# A nanobody against the helical face and adjoining strand of YoeB

A tryptophan, set in a helix among isoleucines, lysines and glutamines, was the most distinctive residue of this site. The target was the putative mRNA interferase YoeB from Bacteroidota, and the binder was a 123-residue nanobody.

Target sequence: MDIIYYDEALADIEFWKKSGNKTIQKKIQQLIIAILKDPYEGIGKPEPLKHDLSSLWSRRINREHRIIYQILNDALHIHSLRGHYK

Starting nanobody: QVQLVESGGGLVQAGGSLRLSCAASGRTFDLYAMAWFRQAPGKEREFVAAVLDPGYTKYADSVKGRFTISRDNAKNTVFLQMNSLKPEDTAVYYCAAQKLWSGLSRPDKYDYWGQGTQVTVSS

Computed backbone of the complex, before any changes:
């Protein structure tokens, strides 16, 4: 399964790299690998988002930050890697 | 910055085995997807294998069951164990690294490249 990063997610990756926060960067790596193995169960409390027309999901990076993602056409689409969803 | 140096290439007879190593320099090696690509004379660079972690690997169909990619994050090293070698495996083998883990088989997705090591398989 390929991984597609949207523009917001690309900016968040650069933010985390510049931050030097290795703990968060490692957690993001673990979450992405877990999603690739099972998109809907596993670490980070996977939850569907209910406020949009797409089947978006959330997993927790920590108390403040989440990964927002969806599976489309057998690919992992990552929408964002920082902040809370609304 | 990441620097990659391949080693372990050489001449081997068909049916033989060879183990390639790639030494990486850099502070965040364990955060990178690592891959091997190869290029024969007059051909485009082709994907061989990639690894995110020990449980998540990808192989080209032409090498499945014969080649094994692995990594040792403590030593900043990636390996390619090549068994049952064939003359068509003859190529320069390149180690590559990418930060985004996207398009693992696509050379244009890789940010850092080694200089390559020659593998020659005689019939």
């Amino acid at each position: 399964m390929d991984i597609i990063y949207y523009d917001e997610a690309l900016a968040d990756i650069e933010f985390w790299k510049k931050s030097g926060n290795k703990t968060i960067q490692k957690k993001i790596q673990q979450l992405i690998i877990a999603i690739l193995k099972d998109p809907y169960e596993g670490i980070g409390k996977p939850e569907p988002l209910k406020h949009d027309l797409s089947s978006l999901w959330s997993r927790r990076i920590n108390r403040e930050h989440r990964i927002i993602y969806q599976i489309l056409n057998d690919a992992l689409h990552i929408h964002s890697l920082r902040g809370h969803y609304k | 910055q990441v620097q990659l140096v391949e080693s372990g290439g050489g001449l081997v007879q068909a049916g033989g085995s060879l183990r390639l190593s790639c030494a990486a320099s850099g502070r965040t090696f364990d955060l990178y997807a690592m891959a091997w690509f190869r290029q024969a004379p007059g051909k485009e660079r082709e994907f061989v294998a990639a690894v995110l972690d020990p449980g998540y690997t990808k192989y080209a169909d032409s090498v499945k069951g014969r080649f094994t990619i692995s990594r040792d994050n403590a030593k900043n090293t990636v390996f390619l164990q090549m068994n049952s070698l064939k003359p068509e495996d003859t190529a320069v083998y390149y180690c590559a690294a990418q930060k985004l883990w996207s398009g693992l088989s696509r050379p244009d997705k890789y940010d850092y490249w080694g200089q390559g090591t020659q593998v020659t398989v005689s019939s």

All structures and binding outcomes here were computed for each variant, not measured. Residues are numbered sequentially along each chain, without an antibody numbering scheme. Each mutant was built from the current lead, the best design up to that point, and compared with it.

## The CDR2 and CDR3 loops

With the binder's Gly55 to Gln, Leu100 to Ala and Ser102 to Val in place, predicted binding was weaker than for the starting nanobody. Neither design could be placed reliably on the target, so no contacts explained the loss, and the swaps were dropped.

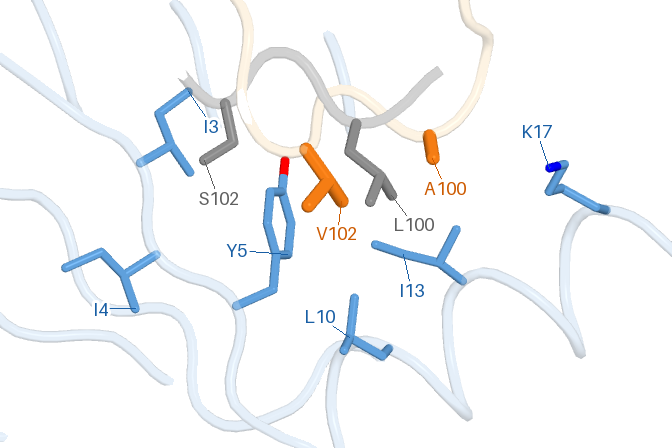
Leu100 to Ala and Ser102 to Val, with old side chains in gray, new ones in orange and target residues, including Ile3, Tyr5 and Ile13, in blue. Each close-up shows one of several predicted models, with close polar atoms joined by dashes; the discussion ignores those that don't recur across predictions.

The computed outcome of Asp53 to Asn, in CDR2, was a loss of binding. The swap removed a negative charge with little change in shape, but the binding position remained too uncertain for a structural explanation. The starting nanobody stayed the lead.

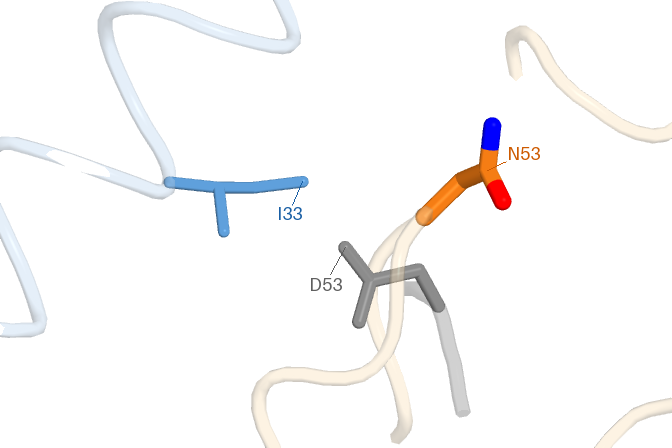
Asp53 to Asn, shown with target Ile33.

Lys99 to Tyr, in CDR3, was predicted to strengthen binding greatly. The nanobody now took up a well-defined position, with Tyr99 lying against target Ile13 and Lys17 and hydrogen bonding to target Gln25. Tyrosine probably suited this spot because its ring could cover nonpolar surface while its hydroxyl offered a polar partner. Removing a positive charge near a target lysine may also have helped. This mutant became the current lead.

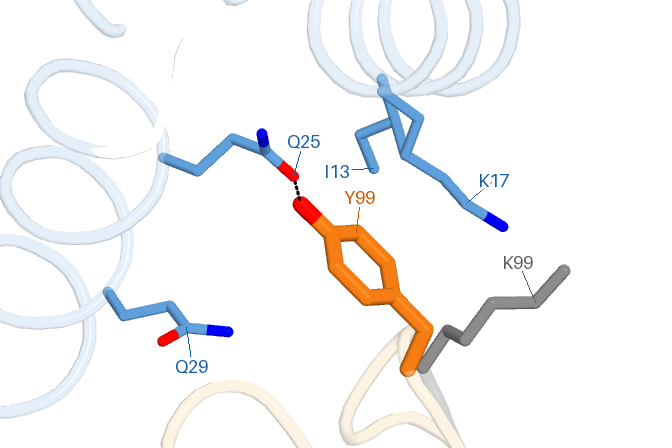
Lys99 to Tyr, shown with target Ile13, Lys17, Gln25 and Gln29.

## The target strand and neighbouring helices

A mutant combining Leu52 to Val, Leu100 to Ile and Trp101 to Leu was modelled as a stronger binder than the current lead. In CDR2, Val52 kept leucine's contact with target Ile33 and added Gln29. Binder Leu100 had touched target Leu10 and Ile13 and made a backbone hydrogen bond to Tyr5, whereas Ile100 rested against Tyr5 and Ile13. The bond to that strand residue passed to binder Leu101, which kept tryptophan's contacts with target Ile32 and Ile33 but not Gln29.

Elsewhere, binder Asp30 lost a salt bridge to target Lys26, binder Tyr56 left target Leu36, and binder Ser102 lost a hydrogen bond to the backbone of target Ile3. Compact aliphatic side chains may have fitted this isoleucine-rich surface well enough to compensate, although no single swap could be credited. All three were carried forward.

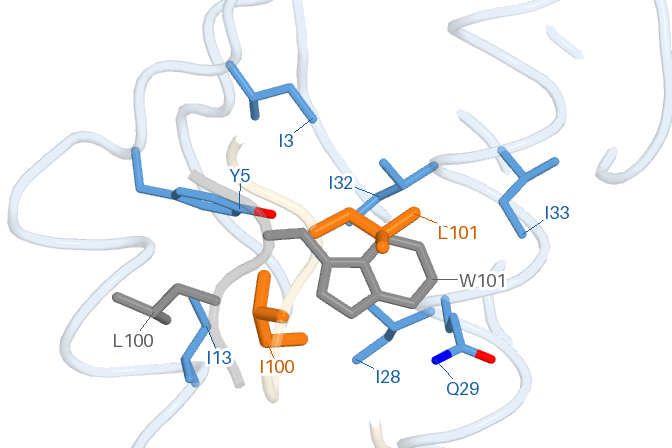
Trp101 to Leu and Leu100 to Ile, with target residues including Tyr5, Ile13, Ile32 and Ile33.

When Ser102 to Thr was applied to the binder, expected binding stayed about flat. Serine had only grazed target Ile3 and Tyr5, and threonine did the same while also brushing Asp2. The extra methyl group apparently found little to cover, and serine was retained.

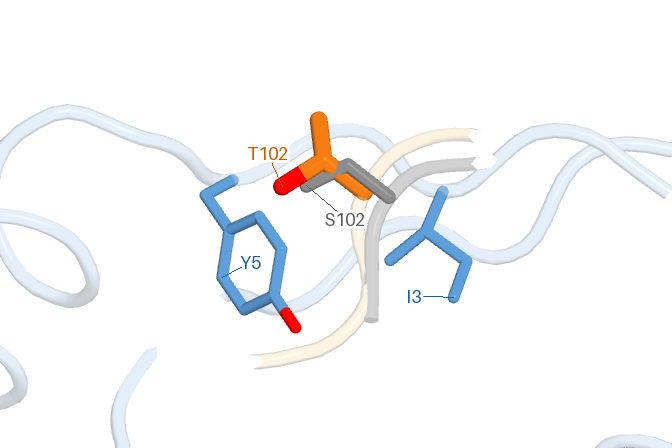
Ser102 to Thr, shown with target Ile3 and Tyr5.

For Tyr99 to Phe, predicted binding was much lower. Phenylalanine still lay against target Lys17 but lost the Ile13 contact and the hydrogen bond to Gln25. A salt bridge between binder Asp30 and target Lys22 also disappeared. Since only a hydroxyl had been removed, that group probably helped hold the ring in position. The lead kept tyrosine.

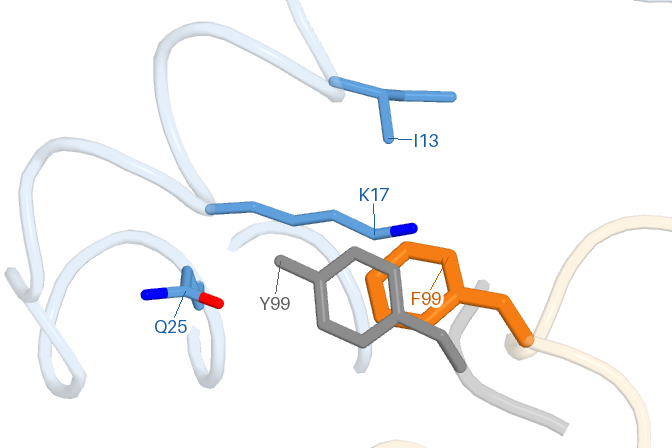
Tyr99 to Phe, shown with target Ile13, Lys17 and Gln25.

## CDR1 and CDR3 along the helical face

With Thr28 to Asp in place in CDR1, modelled binding was stronger than for the current lead. Threonine had made no lasting contact, whereas aspartate formed a salt bridge with target Lys22, a plausible source of the gain on this lysine-rich surface.

The effects reached the other loops too. Binder Ile100 moved from target Tyr5 and Ile13 to Ile28 and gained a backbone hydrogen bond to Gln29. Binder Tyr56 picked up target Lys37, while binder Leu101 let go of target Ile33. This mutant became the current lead.

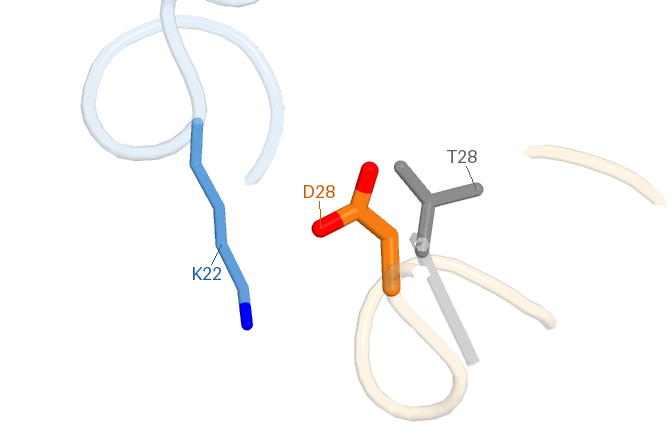
Thr28 to Asp, shown with target Lys22.

The predicted outcome of combining Asp28 to Thr, Tyr99 to Arg and Ile100 to Leu was a large loss. Binder Thr28 gave up the salt bridge to target Lys22, and Arg99 kept target Lys17 and the Gln25 hydrogen bond but missed Ile13. Binder Leu100 sat on target Tyr5 and Ile13 instead of Ile28 and Gln29. It took over the backbone bond to Tyr5 from binder Leu101, which also lost target Ile3. Binder Ser102 regained its bond to the Ile3 backbone. The damage could not be assigned to one swap, and none was kept.

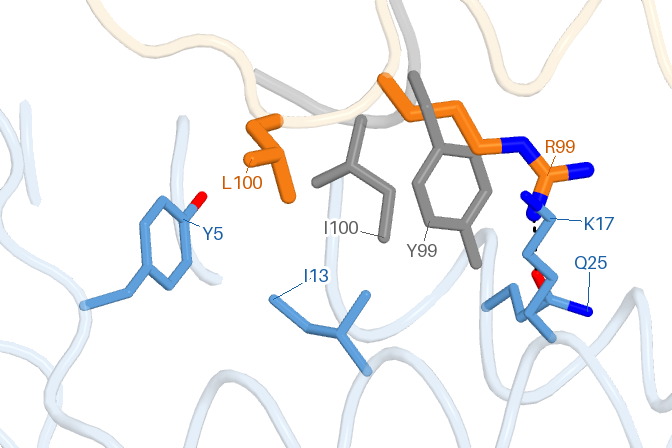
Ile100 to Leu and Tyr99 to Arg, with the old binder overlaid on the new pose beside target Tyr5, Ile13, Lys17 and Gln25.

Tyr32 to Asp, in CDR1, was expected to weaken binding sharply. Tyrosine had only skimmed target Lys17 and Gln29, and aspartate made no consistent contact, so direct interactions hardly explained the size of the loss. The ring may instead have supported the surrounding loops. Without it, binder Asp30 lost its backbone hydrogen bond to target Lys26, binder Leu31 lost target Lys22, and binder Ile100 slid from target Ile28 to Tyr5 and Ile13. The lead was unchanged.

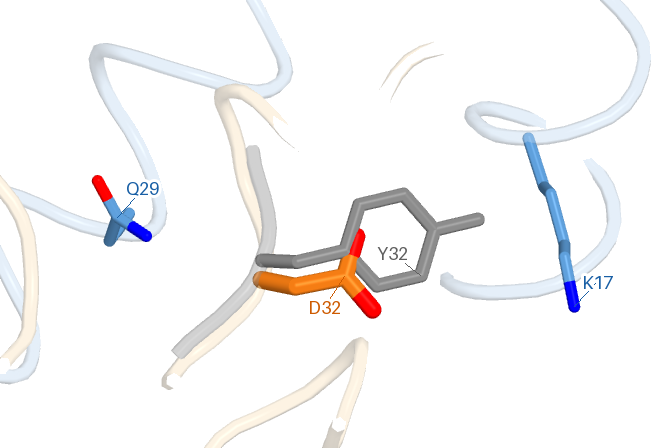
Tyr32 to Asp, shown with target Lys17 and Gln29.

The mutant carrying Tyr32 to Phe, Tyr99 to His and Leu101 to Ile was computed to be a much weaker binder. Phe32 only brushed target Gln29, and His99 retained target Lys17 and the Gln25 hydrogen bond but not Ile13. Binder Ile101 preserved leucine's contacts and added target Ile33, while the unchanged binder Ile100 came away from target Ile28 and Gln29. Lost packing in CDR3 was a possible cause, but these swaps were not tested separately. All were discarded.

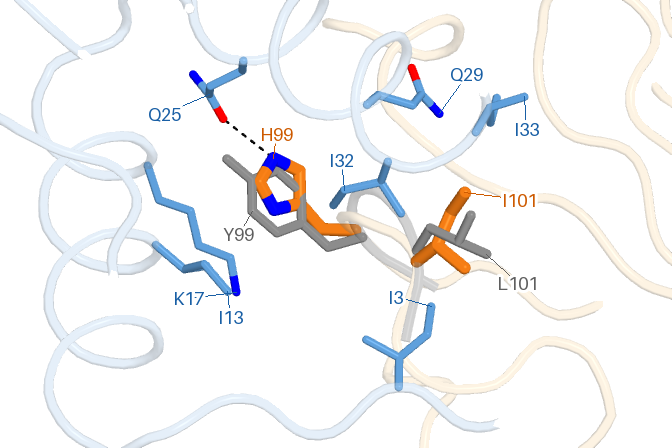
Leu101 to Ile and Tyr99 to His, with target residues including Ile3, Ile13, Gln25 and Ile32.

When Ser102 to Lys was applied, predicted binding held roughly level. Like serine, lysine made only glancing contact with target Ile3 and Tyr5. Tolerance of a long, charged side chain suggested that this binder position faced mostly solvent. Serine stayed in the lead.

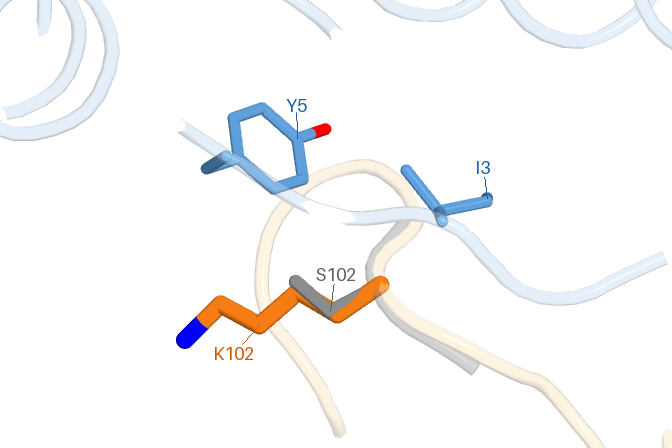
Ser102 to Lys, shown with target Ile3 and Tyr5.

For Ile100 to Leu alone, computed binding was far lower. Isoleucine had nestled against target Ile28 and Gln29, with a backbone hydrogen bond to the latter, but leucine lay on Tyr5 and Ile13. Binder Leu101 also lost target Ile3. Because the two side chains are isomers, shape was the likely cause, with isoleucine's branch near the backbone perhaps seating the loop against the helix. Isoleucine was kept.

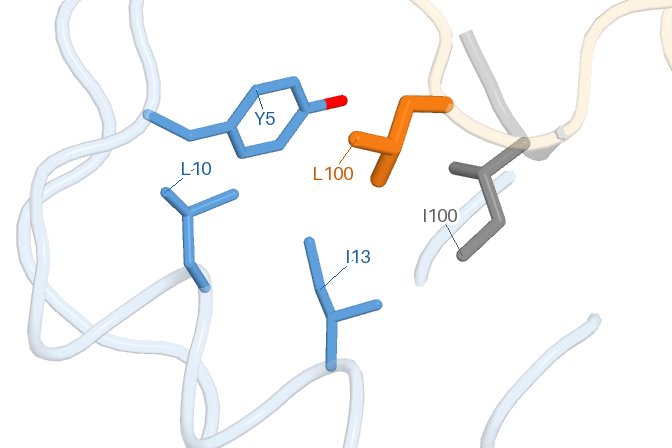
Ile100 to Leu, with the old binder overlaid on the new pose beside target Tyr5, Leu10 and Ile13.

With Leu31 to Ile in place in CDR1, predicted binding was much weaker than for the current lead. Isoleucine kept the contacts with target Lys22 and Gln25 and the backbone hydrogen bond to Gln29, but no longer reached Lys26. Binder Ile100 also lost its hold on target Ile28 and Gln29. Here, branching near the backbone seemed to fit poorly, disturbing two loops that shared one helix. The swap was dropped.

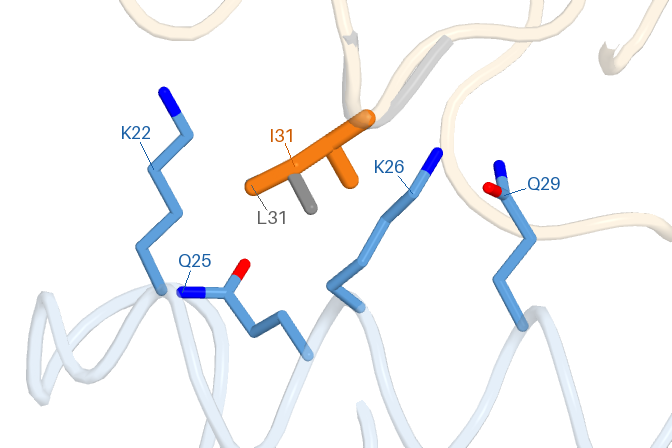
Leu31 to Ile, shown with target Lys22, Gln25, Lys26 and Gln29.

## The two ends of the helical face

The modelled outcome of Asp53 to Tyr, in CDR2, was a loss of binding. Aspartate had scarcely reached target Ile33, whereas tyrosine leaned on both Gln30 and Ile33. However, binder Asp30 traded its backbone bond to target Lys26 for a salt bridge. Binder Ile100 shifted to target Tyr5 and Ile13, losing Ile28 and the Gln29 hydrogen bond. The local gain apparently did not repay that rearrangement, and aspartate stayed.

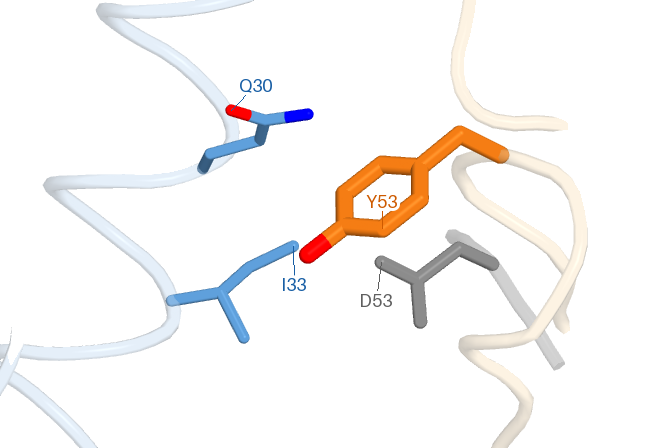
Asp53 to Tyr, shown with target Gln30 and Ile33.

Tyr56 to Asp, also in CDR2, was predicted to weaken binding. The ring had spanned target Ile33, Leu36 and Lys37, while aspartate kept Ile33 and formed a salt bridge with Lys37. Binder Tyr99 lost target Ile13, binder Ile100 again exchanged target Ile28 and the Gln29 bond for Tyr5 and Ile13, and binder Leu101 gained target Gln29. A charge pair seemed a poor substitute for the ring's broad coverage, and the lead kept tyrosine.

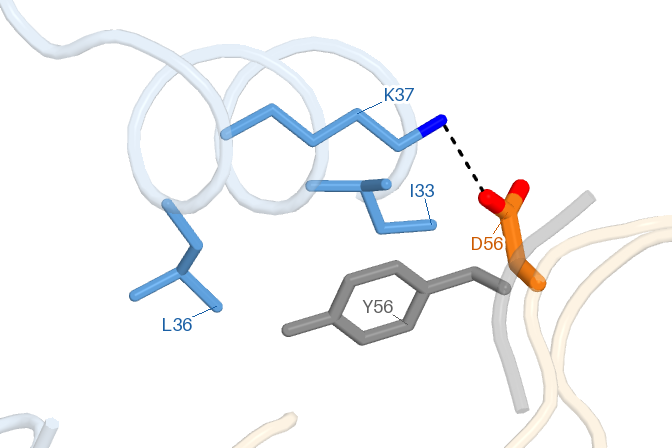
Tyr56 to Asp, shown with target Ile33, Leu36 and Lys37.

The Asp28 to Tyr mutant was computed to be a weaker binder than the current lead. Tyrosine rested against target Lys22 but could not replace the salt bridge, and binder Ile100 moved from target Ile28 and Gln29 to Tyr5 and Ile13. Together with the threonine comparison, this suggested that charge mattered more than bulk at binder position 28. Aspartate was retained.

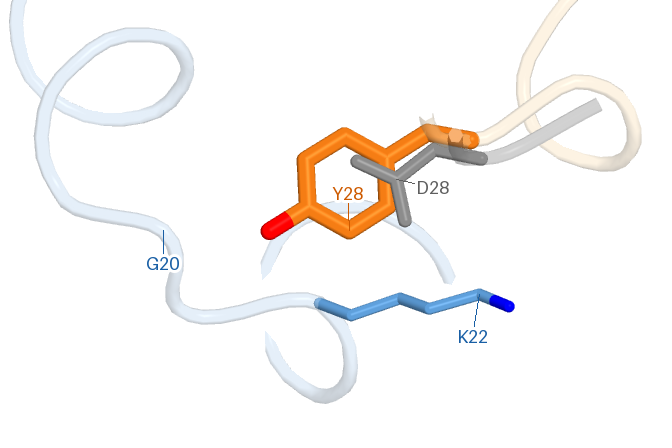
Asp28 to Tyr, shown with target Gly20 and Lys22.

## The whole interface

The best design combined Thr28 to Asp, Leu52 to Val, Lys99 to Tyr, Leu100 to Ile and Trp101 to Leu. Its interface was confidently modelled, and its predicted binding was far stronger than that of the starting nanobody.

Final sequence: QVQLVESGGGLVQAGGSLRLSCAASGRDFDLYAMAWFRQAPGKEREFVAAVVDPGYTKYADSVKGRFTISRDNAKNTVFLQMNSLKPEDTAVYYCAAQYILSGLSRPDKYDYWGQGTQVTVSS

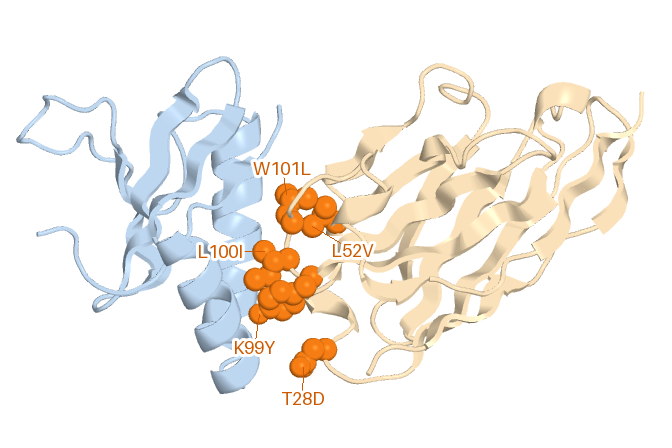
The whole final complex, with the target in pale blue, the binder in pale orange and side chains that differ from the start as orange spheres.

In CDR3, the predictions favored tyrosine at position 99, covering target Ile13 and Lys17 while hydrogen bonding to Gln25, and isoleucine at 100, seated against target Ile28 and Gln29. In CDR1, they favored aspartate at 28, joining binder Asp30 in pairing with target Lys22, plus leucine at 31 along the helix and tyrosine at 32 as a probable support. In CDR2, they preferred tyrosine to aspartate at 56. Binder Val52 and Leu101 supplied aliphatic contacts with the target's isoleucines, although their individual benefits were never isolated. Binder position 102 tolerated serine, threonine or lysine.

The predictions argued against removing the hydroxyl at binder position 99, exchanging the preferred isomers at 31 and 100, or adding a bulky ring at 53. Every mutant of the final lead with weaker predicted binding had lost the contact between binder position 100 and target Ile28, and no contact gained elsewhere rescued any of them.